A binder for this site on the RES domain-containing protein from Marinobacter faced a mixed chemical problem: strand edges offered backbone hydrogen bonds, while aliphatic and aromatic side chains lay among charged groups that are costly to strip of water. All structures and changes in binding described here came from computation, not experiment.

The target sequence was: MRIRSYAQNGVFVPSLAFLDRNFEPVRLVTDLVTPYEPETWSRRGFLEAWVPVFPGQGERWVVLYTRSSDLAGQTVIEAGAGKKPKVIPHVTKGEVGLKMVEQD

The starting binder, of 75 residues, was: GLPLPEVRVTPDGEIIATLEAPKKPLSLDEIIAKARRLAKEKGIRRLAKGNLNVVWVDENGNLSIFPLKAESEQQ

Structure prediction before any mutation:
């Protein structure tokens, strides 16, 4: 599964909890390292992460949320060698894109 | 129209949802309890094999559910 969190005046940091058919947690995905793709003239910047999903192992639900500890933080984006890192504040609002992608 | 959610699907199959967490974020246990309650109220059945339901909390503390189709499900 590909996850993108689109930046506006900050970024929504996603955390995931995978639940079985009985809503029992089976896997937590937090503290994702998400490369930031900078905005261009034609599109917003975003955080992007790839998270494997295991529906054949009983995963039926994915809770998408942001942790309070993440809201107290910020995203530091590597700008390459010799450049200052970019800092993007964490916010409570954002657009999040989800896409199921076949594994290659 | 049931969910006036700010959810849209792009031509390449990306599902984009506008999310806003509450000012006082819920614990994961609270979110799970709300999800179980919502599934009971809506009578949501288990998705077809290979599908996931996405659950998130909006700015009002309400849960939204959107099925995320696996590519193996085919059109």
């Amino acid at each position: 599964m590909r996850i993108r969190s689109y930046a506006q005046n900050g970024v929504f940091v996603p955390s995931l909890a995978f639940l079985d058919r009985n809503f029992e947690p089976v896997r937590l995905v937090t503290d994702l390292v998400t490369p930031y793709e900078p905005e261009t003239w034609s599109r917003r910047g975003f955080l992007e992460a790839w998270v494997p999903v295991f529906p054949g192992q009983g995963e039926r639900w994915v809770v998408l949320y942001t942790r309070s500890s993440d809201l107290a933080g910020q995203t530091v984006i590597e700008a390459g060698a010799g450049k200052k890192p970019k800092v993007i504040p964490h916010v409570t609002k954002g657009e999040v894109g989800l896409k199921m992608v076949e594994q290659d | 129209g049931l969910p006036l959610p700010e959810v849209r699907v792009t031509p390449d199959g990306e599902i984009i949802a506008t999310l806003e967490a509450p000012k006082k974020p819920l614990s994961l246990d609270e979110i799970i309890a709300k999800a179980r309650r919502l599934a009971k109220e809506k009578g949501i059945r288990r998705l077809a094999k290979g599908n996931l339901n996405v659950v998130w909390v909006d700015e009002n503390g309400n849960l939204s559910i959107f099925p995320l189709k696996a590519e193996s499900e085919q059109q």

The binder's second strand paired with the target between Gly94 and Leu98, and its third between Arg60 and Leu64, while its helix covered the target's Phe23, Val63 and Tyr65. Each variant was made from the incumbent, the best design so far, and compared with it. Mutated residues always belong to the binder, and the partners they touch to the target.

L52H replaced a loop leucine that rested against Val53, Glu59 and Arg60. The variant ranked worse. Histidine only grazed Pro55 and Arg60, suggesting that a polar ring fitted this surface less well than leucine.

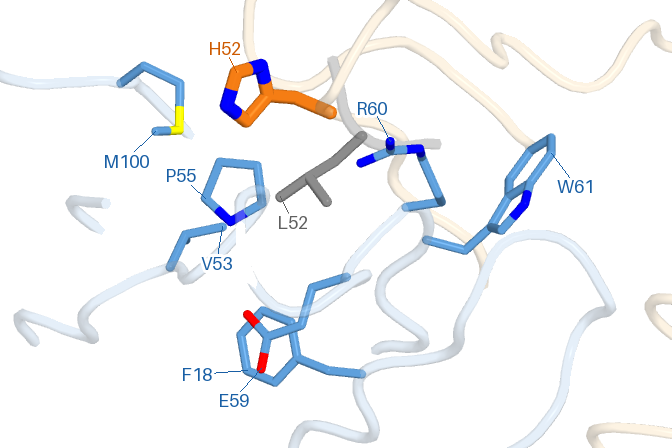
L52H, with the old side chain in gray, the new in orange, and target residues including Val53, Pro55, Glu59 and Arg60 in blue. Throughout, dashed lines are the polar contacts of just the one model drawn; the description keeps to bonds found in a majority of the models.

E6N altered a loop residue with no lasting hold on the target. It outperformed the starting design in silico and was carried forward. Asn6 also stayed clear of the interface, although binder Pro25 now met target Leu71, and binder Ala48 and Leu52 met target Trp61. Any benefit was presumably indirect.

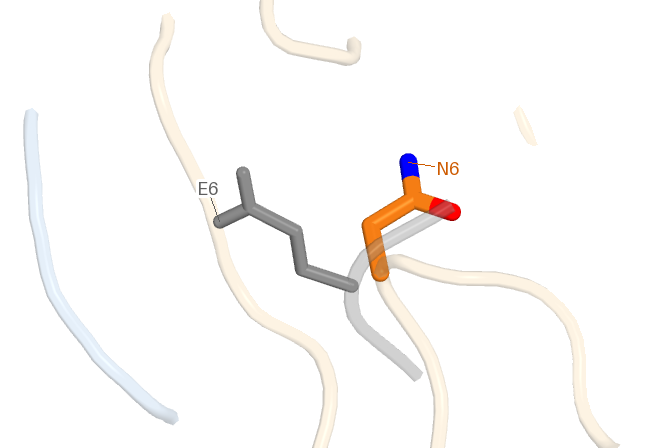
E6N, with no target residue near enough to be drawn.

In the third strand, N53D changed an asparagine that formed backbone hydrogen bonds with Arg60 and Val62 and leaned on Trp61. It ranked worse. Aspartate kept those contacts, but the binder's helix lost touch with target Val63. The new charge, which formed no salt bridge, may have been costly to desolvate.

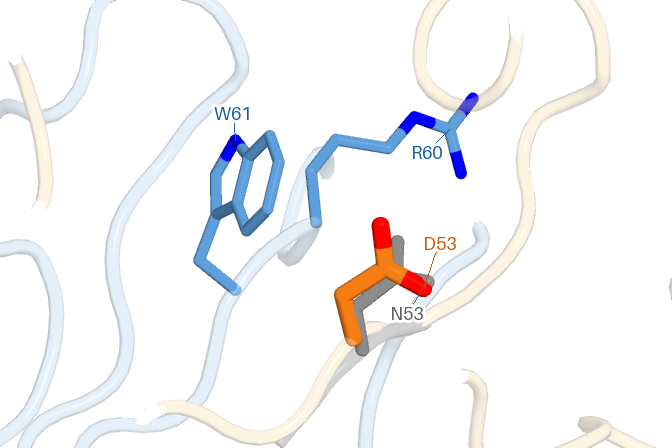
N53D beside target Arg60 and Trp61.

I31R exchanged a helix isoleucine lying across Val63 and Tyr65. This variant underperformed in silico. Arginine retained only Tyr65, and its charged tip was probably ill suited to so nonpolar a patch.

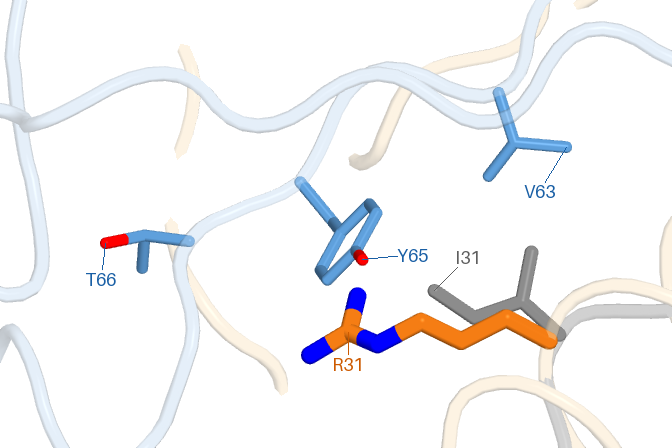
I31R with target Val63, Tyr65 and Thr66.

I31T, at the same position, was combined with K23I, at a loop lysine that brushed Leu71 and Thr92. The pair ranked worse. Thr31 kept Val63 but lost Tyr65, and Ile23 found no regular partner. Both substitutions at position 31 were consistent with a preference for nonpolar side chains, though K23I may have contributed here.

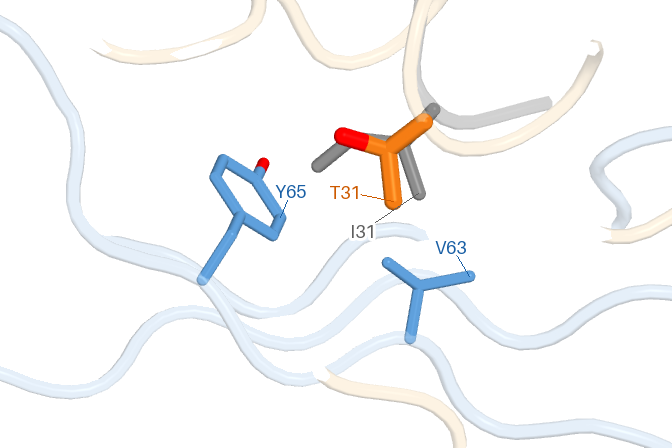
I31T with target Val63 and Tyr65.

I32V shortened the neighbouring helix residue, which spanned Leu19, Phe23 and Pro25. The result ranked below the incumbent. Valine reached only target Leu19, so isoleucine's extra carbon appeared to help bridge this hydrophobic surface.

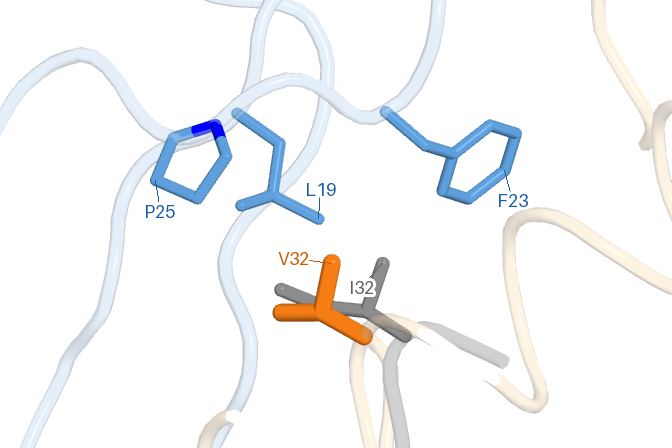
I32V facing target Leu19, Phe23 and Pro25.

L19A, N53D, W56V and E71L arrived together. In the binder's second strand, Leu19 had contacted Phe12, Leu64 and Val96; in the third, Asn53 paired with Arg60 and Val62 while Trp56 skimmed Leu64; the loop residue Glu71 had no consistent partner. The variant ranked better, and all four mutations entered the incumbent.

Ala19 gave up Val96 but kept Phe12, Leu64 and a backbone bond to Gly94. Val56 settled against Leu64, Asp53 now formed a salt bridge with Arg60, and Leu71 remained unengaged. Smaller side chains may have eased the fit around target Leu64, but no mutation could be credited individually, and N53D alone had been unfavorable.

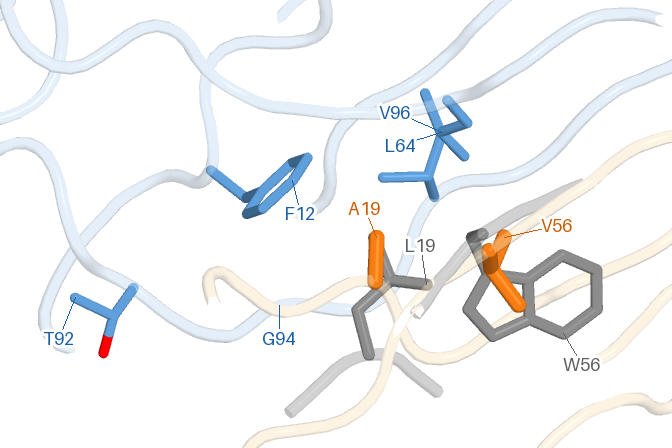
L19A and W56V near target Phe12, Leu64 and Val96.

L68V trimmed a loop leucine nestled among Met1, Leu98 and Met100. It ranked worse. Valine held Leu98 and Met100 but missed Met1, probably for lack of reach, and the binder's Arg45 and Arg46 also lost contacts.

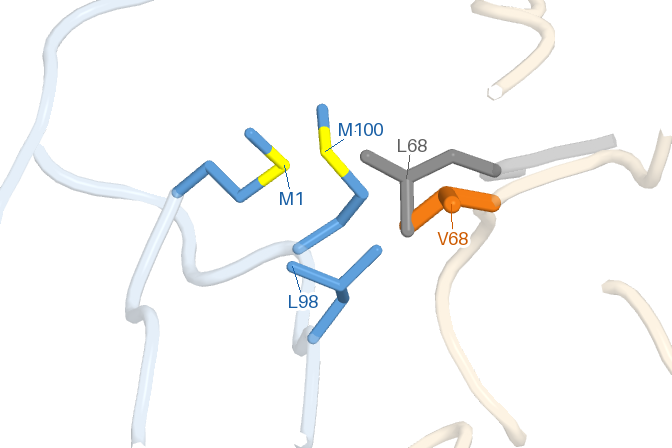
L68V with target Met1, Leu98 and Met100.

L68Q offered the same hydrophobic cluster an amide instead. This variant ranked far worse. Glutamine made no persistent contact, presumably because its polar end was better satisfied in water. Losing hydrophobic character here seemed more damaging than losing length.

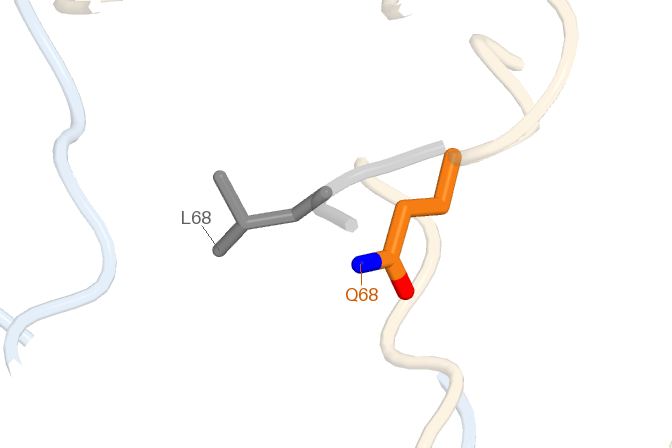
L68Q, with the old binder overlaid on the new pose and no target residue near enough to be drawn.

L28Y enlarged a helix leucine seated on Ala17, Val63 and Tyr65. It underperformed by a wide margin in silico. Tyrosine kept target Ala17 but traded the other two for target Pro25 and Leu28, suggesting that the rigid ring could not occupy leucine's place.

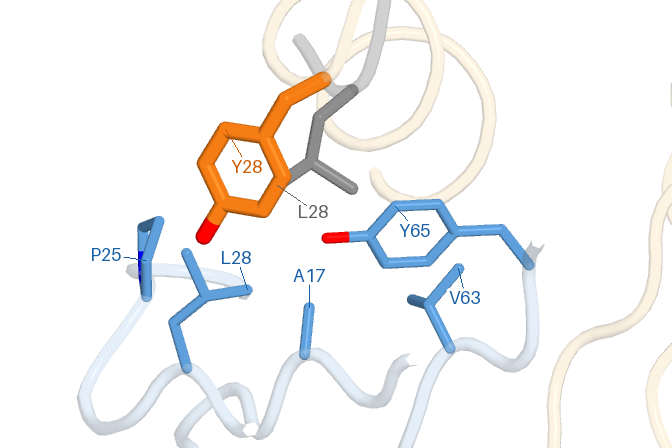
L28Y among target Ala17, Pro25, Leu28, Val63 and Tyr65.

A17E changed a second-strand alanine whose backbone bonded to Val96, while N51L changed a loop asparagine at the fringe of Pro55, Glu59 and Arg60. Together they ranked worse. Glu17 preserved the backbone bond and Leu51 stayed peripheral, so neither side chain gained a firm partner. Binder Ala39 and Ile44 withdrew from target Trp61, which may have mattered.

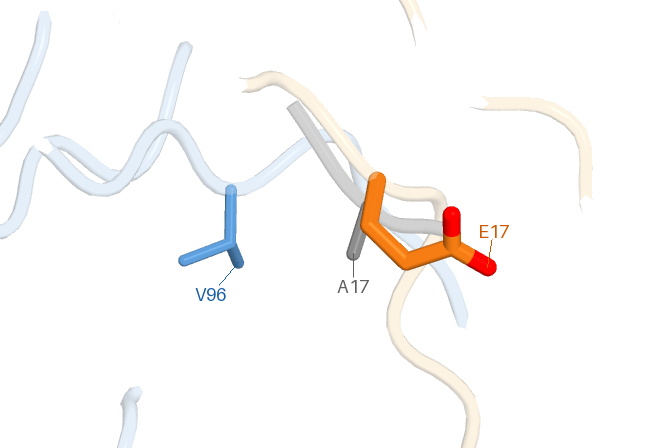
A17E opposite target Val96.

Another variant joined two reversions, A19L and D53N, to the loop mutations L47Y and A48P. Ala19 had touched Phe12 and Leu64, Asp53 and Ala48 had engaged Arg60, and Leu47 had just reached Arg21. The combination ranked worse. Binder Leu19 regained Val96, but the salt bridge to Arg60 vanished, Pro48 barely reached that arginine, and Tyr47 had no stable partner. A looser hold on Arg60 was one possible cause among several.

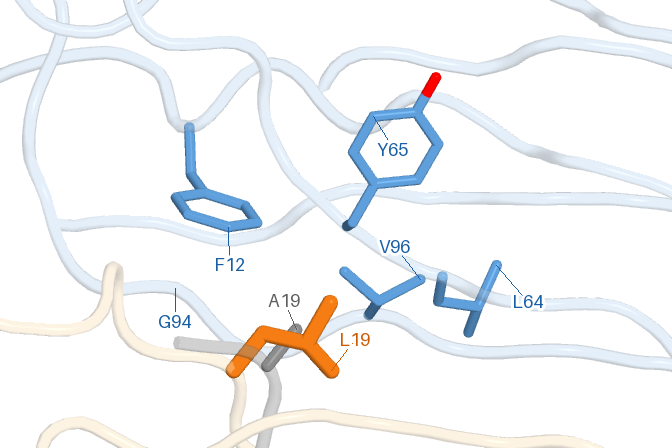
A19L near target Phe12, Leu64 and Val96.

A19W put a bulky indole in place of that alanine beside Phe12 and Leu64. The variant ranked far worse. Tryptophan kept both partners and added packing against Gly94 and Val96, yet binder Thr18, Leu28 and Arg45 each lost a contact. Its bulk probably disturbed the seating of the wider interface.

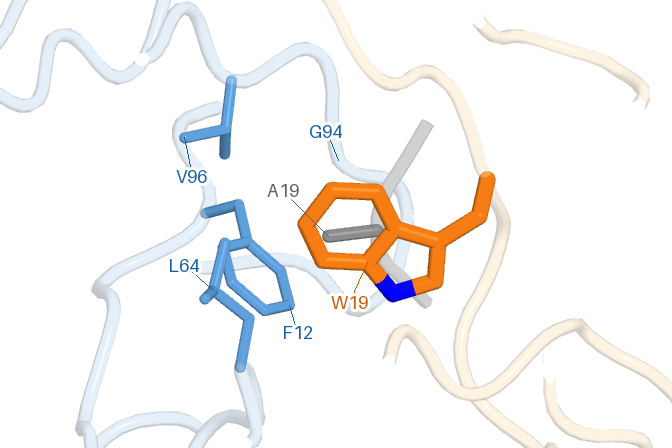
A19W with target Phe12, Leu64, Gly94 and Val96.

L2P altered a loop residue outside the interface, and I15T a second-strand residue whose backbone bonded to Leu98. The pair outperformed the incumbent in silico and replaced it. Pro2 remained uninvolved and Thr15 kept the same bond, leaving no local explanation. Farther away, binder Leu71 reached target Met100 and Val101, and binder Arg36 formed a salt bridge with target Glu24.

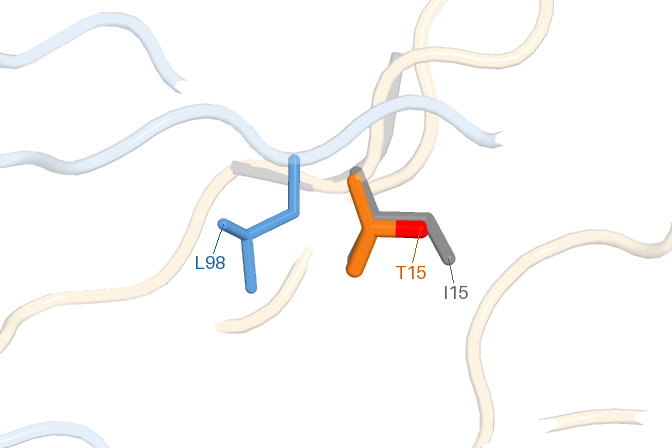
I15T opposite target Leu98.

E14N removed a second-strand glutamate that formed a salt bridge with Arg2 and a hydrogen bond with Tyr6, while V55I extended a third-strand valine lying on Val63. The ranking was essentially unchanged, and neither was kept. Asn14 lost the bridge but bonded to Tyr6 and the backbone of Leu98, and Ile55 added Trp61. Gains and losses may have cancelled.

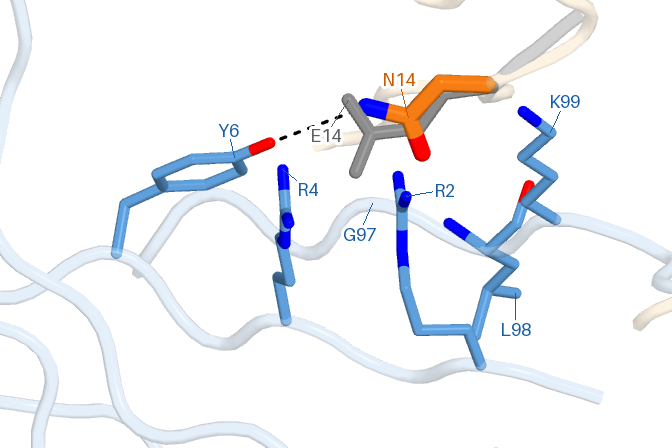
E14N near target Arg2, Tyr6, Gly97 and Leu98.

V56I lengthened the third-strand valine that abutted Leu64. It ranked about level with the incumbent, which stood. Isoleucine met the same partner, so the added carbon was apparently tolerated without being useful.

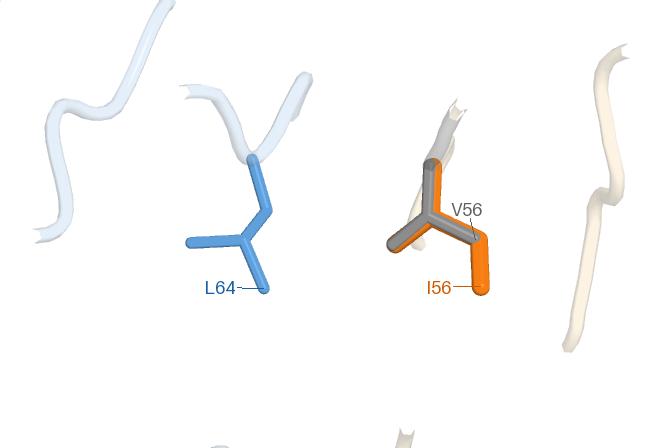
V56I against target Leu64.

E20R reversed the charge of a second-strand residue alongside Lys93, and I32V again shortened the isoleucine over Leu19, Phe23 and Pro25. This variant underperformed in silico. Arg20 brought a positive charge close to Lys93, and Val32 lost Pro25. Repulsion was plausible, but I32V had already ranked worse alone and might have sufficed.

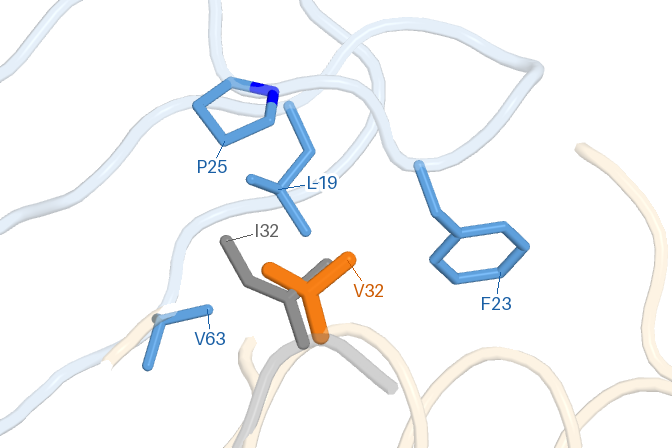
I32V with target Leu19, Phe23, Pro25 and Val63.

L28M substituted an unbranched side chain for the helix leucine on Ala17, Val63 and Tyr65. It ranked better and became the incumbent. Methionine retained all three partners, while binder Ile31 regained target Val63 and binder Arg46 bonded to target Asn22. Unlike tyrosine, the flexible thioether could probably adapt to the patch and let the helix settle.

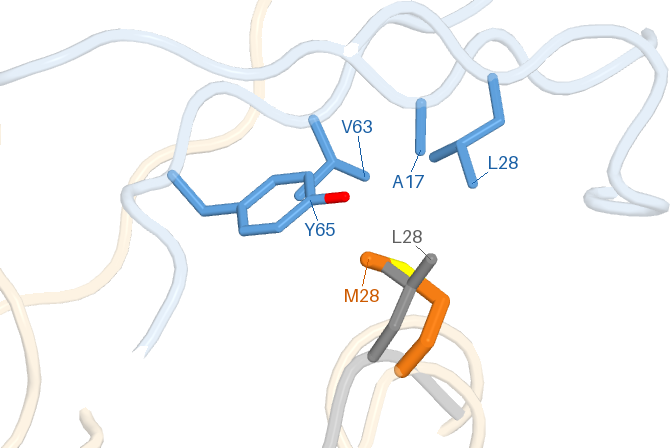
L28M among target Ala17, Leu28, Val63 and Tyr65.

E14Q, T15Q and E20Q placed glutamines at second-strand positions that had engaged Arg2 and Tyr6, the Leu98 backbone, and Lys93, respectively; I32L reshaped the helix residue over Leu19, Phe23 and Pro25. The variant ranked far worse. Gln14 reduced the Arg2 salt bridge to a hydrogen bond and Leu32 lost Phe23, whereas Gln15 and Gln20 kept their partners. Positions 14 and 32 were thus the likelier causes, though their effects could not be separated.

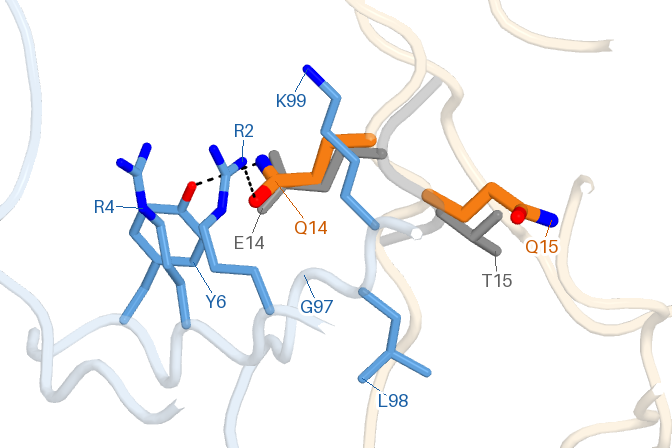
E14Q and T15Q near target Arg2, Tyr6, Gly97 and Leu98.

The best design overall therefore carried L2P, E6N, I15T, L19A, L28M, N53D, W56V and E71L. It ranked far better than the starting binder, and its interface was predicted with confidence.

Its sequence was: GPPLPNVRVTPDGETIATAEAPKKPLSMDEIIAKARRLAKEKGIRRLAKGNLDVVVVDENGNLSIFPLKALSEQQ

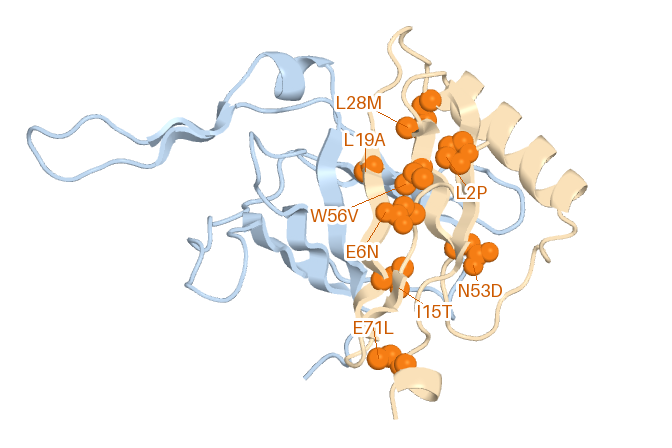
The final complex, with the target in pale blue, the binder in pale orange, and side chains that differ from the start as orange spheres.

For this target, the predictions favored a binder that paired with both strand edges, through positions 15 to 21 and 53 to 55, and covered the adjoining hydrophobic patches with closely fitted side chains. The clearest preferences were flexible methionine at 28 and nonpolar isoleucine at 31 around target Val63, isoleucine at 32 across target Leu19, Phe23 and Pro25, and leucine at 68 against target Leu98 and Met100. Near target Leu64, alanine at 19 with valine or isoleucine at 56 served well. Acidic residues at 14 and 53 supplied salt bridges to target Arg2 and Arg60, although their value seemed to depend on the surrounding sequence.

The predictions disfavored large aromatic rings at 19 and 28, polar or charged groups at 31 and 68, and shortening to valine at 32 and 68. A side chain that gained contacts locally could still lower predicted binding when others were lost across the interface.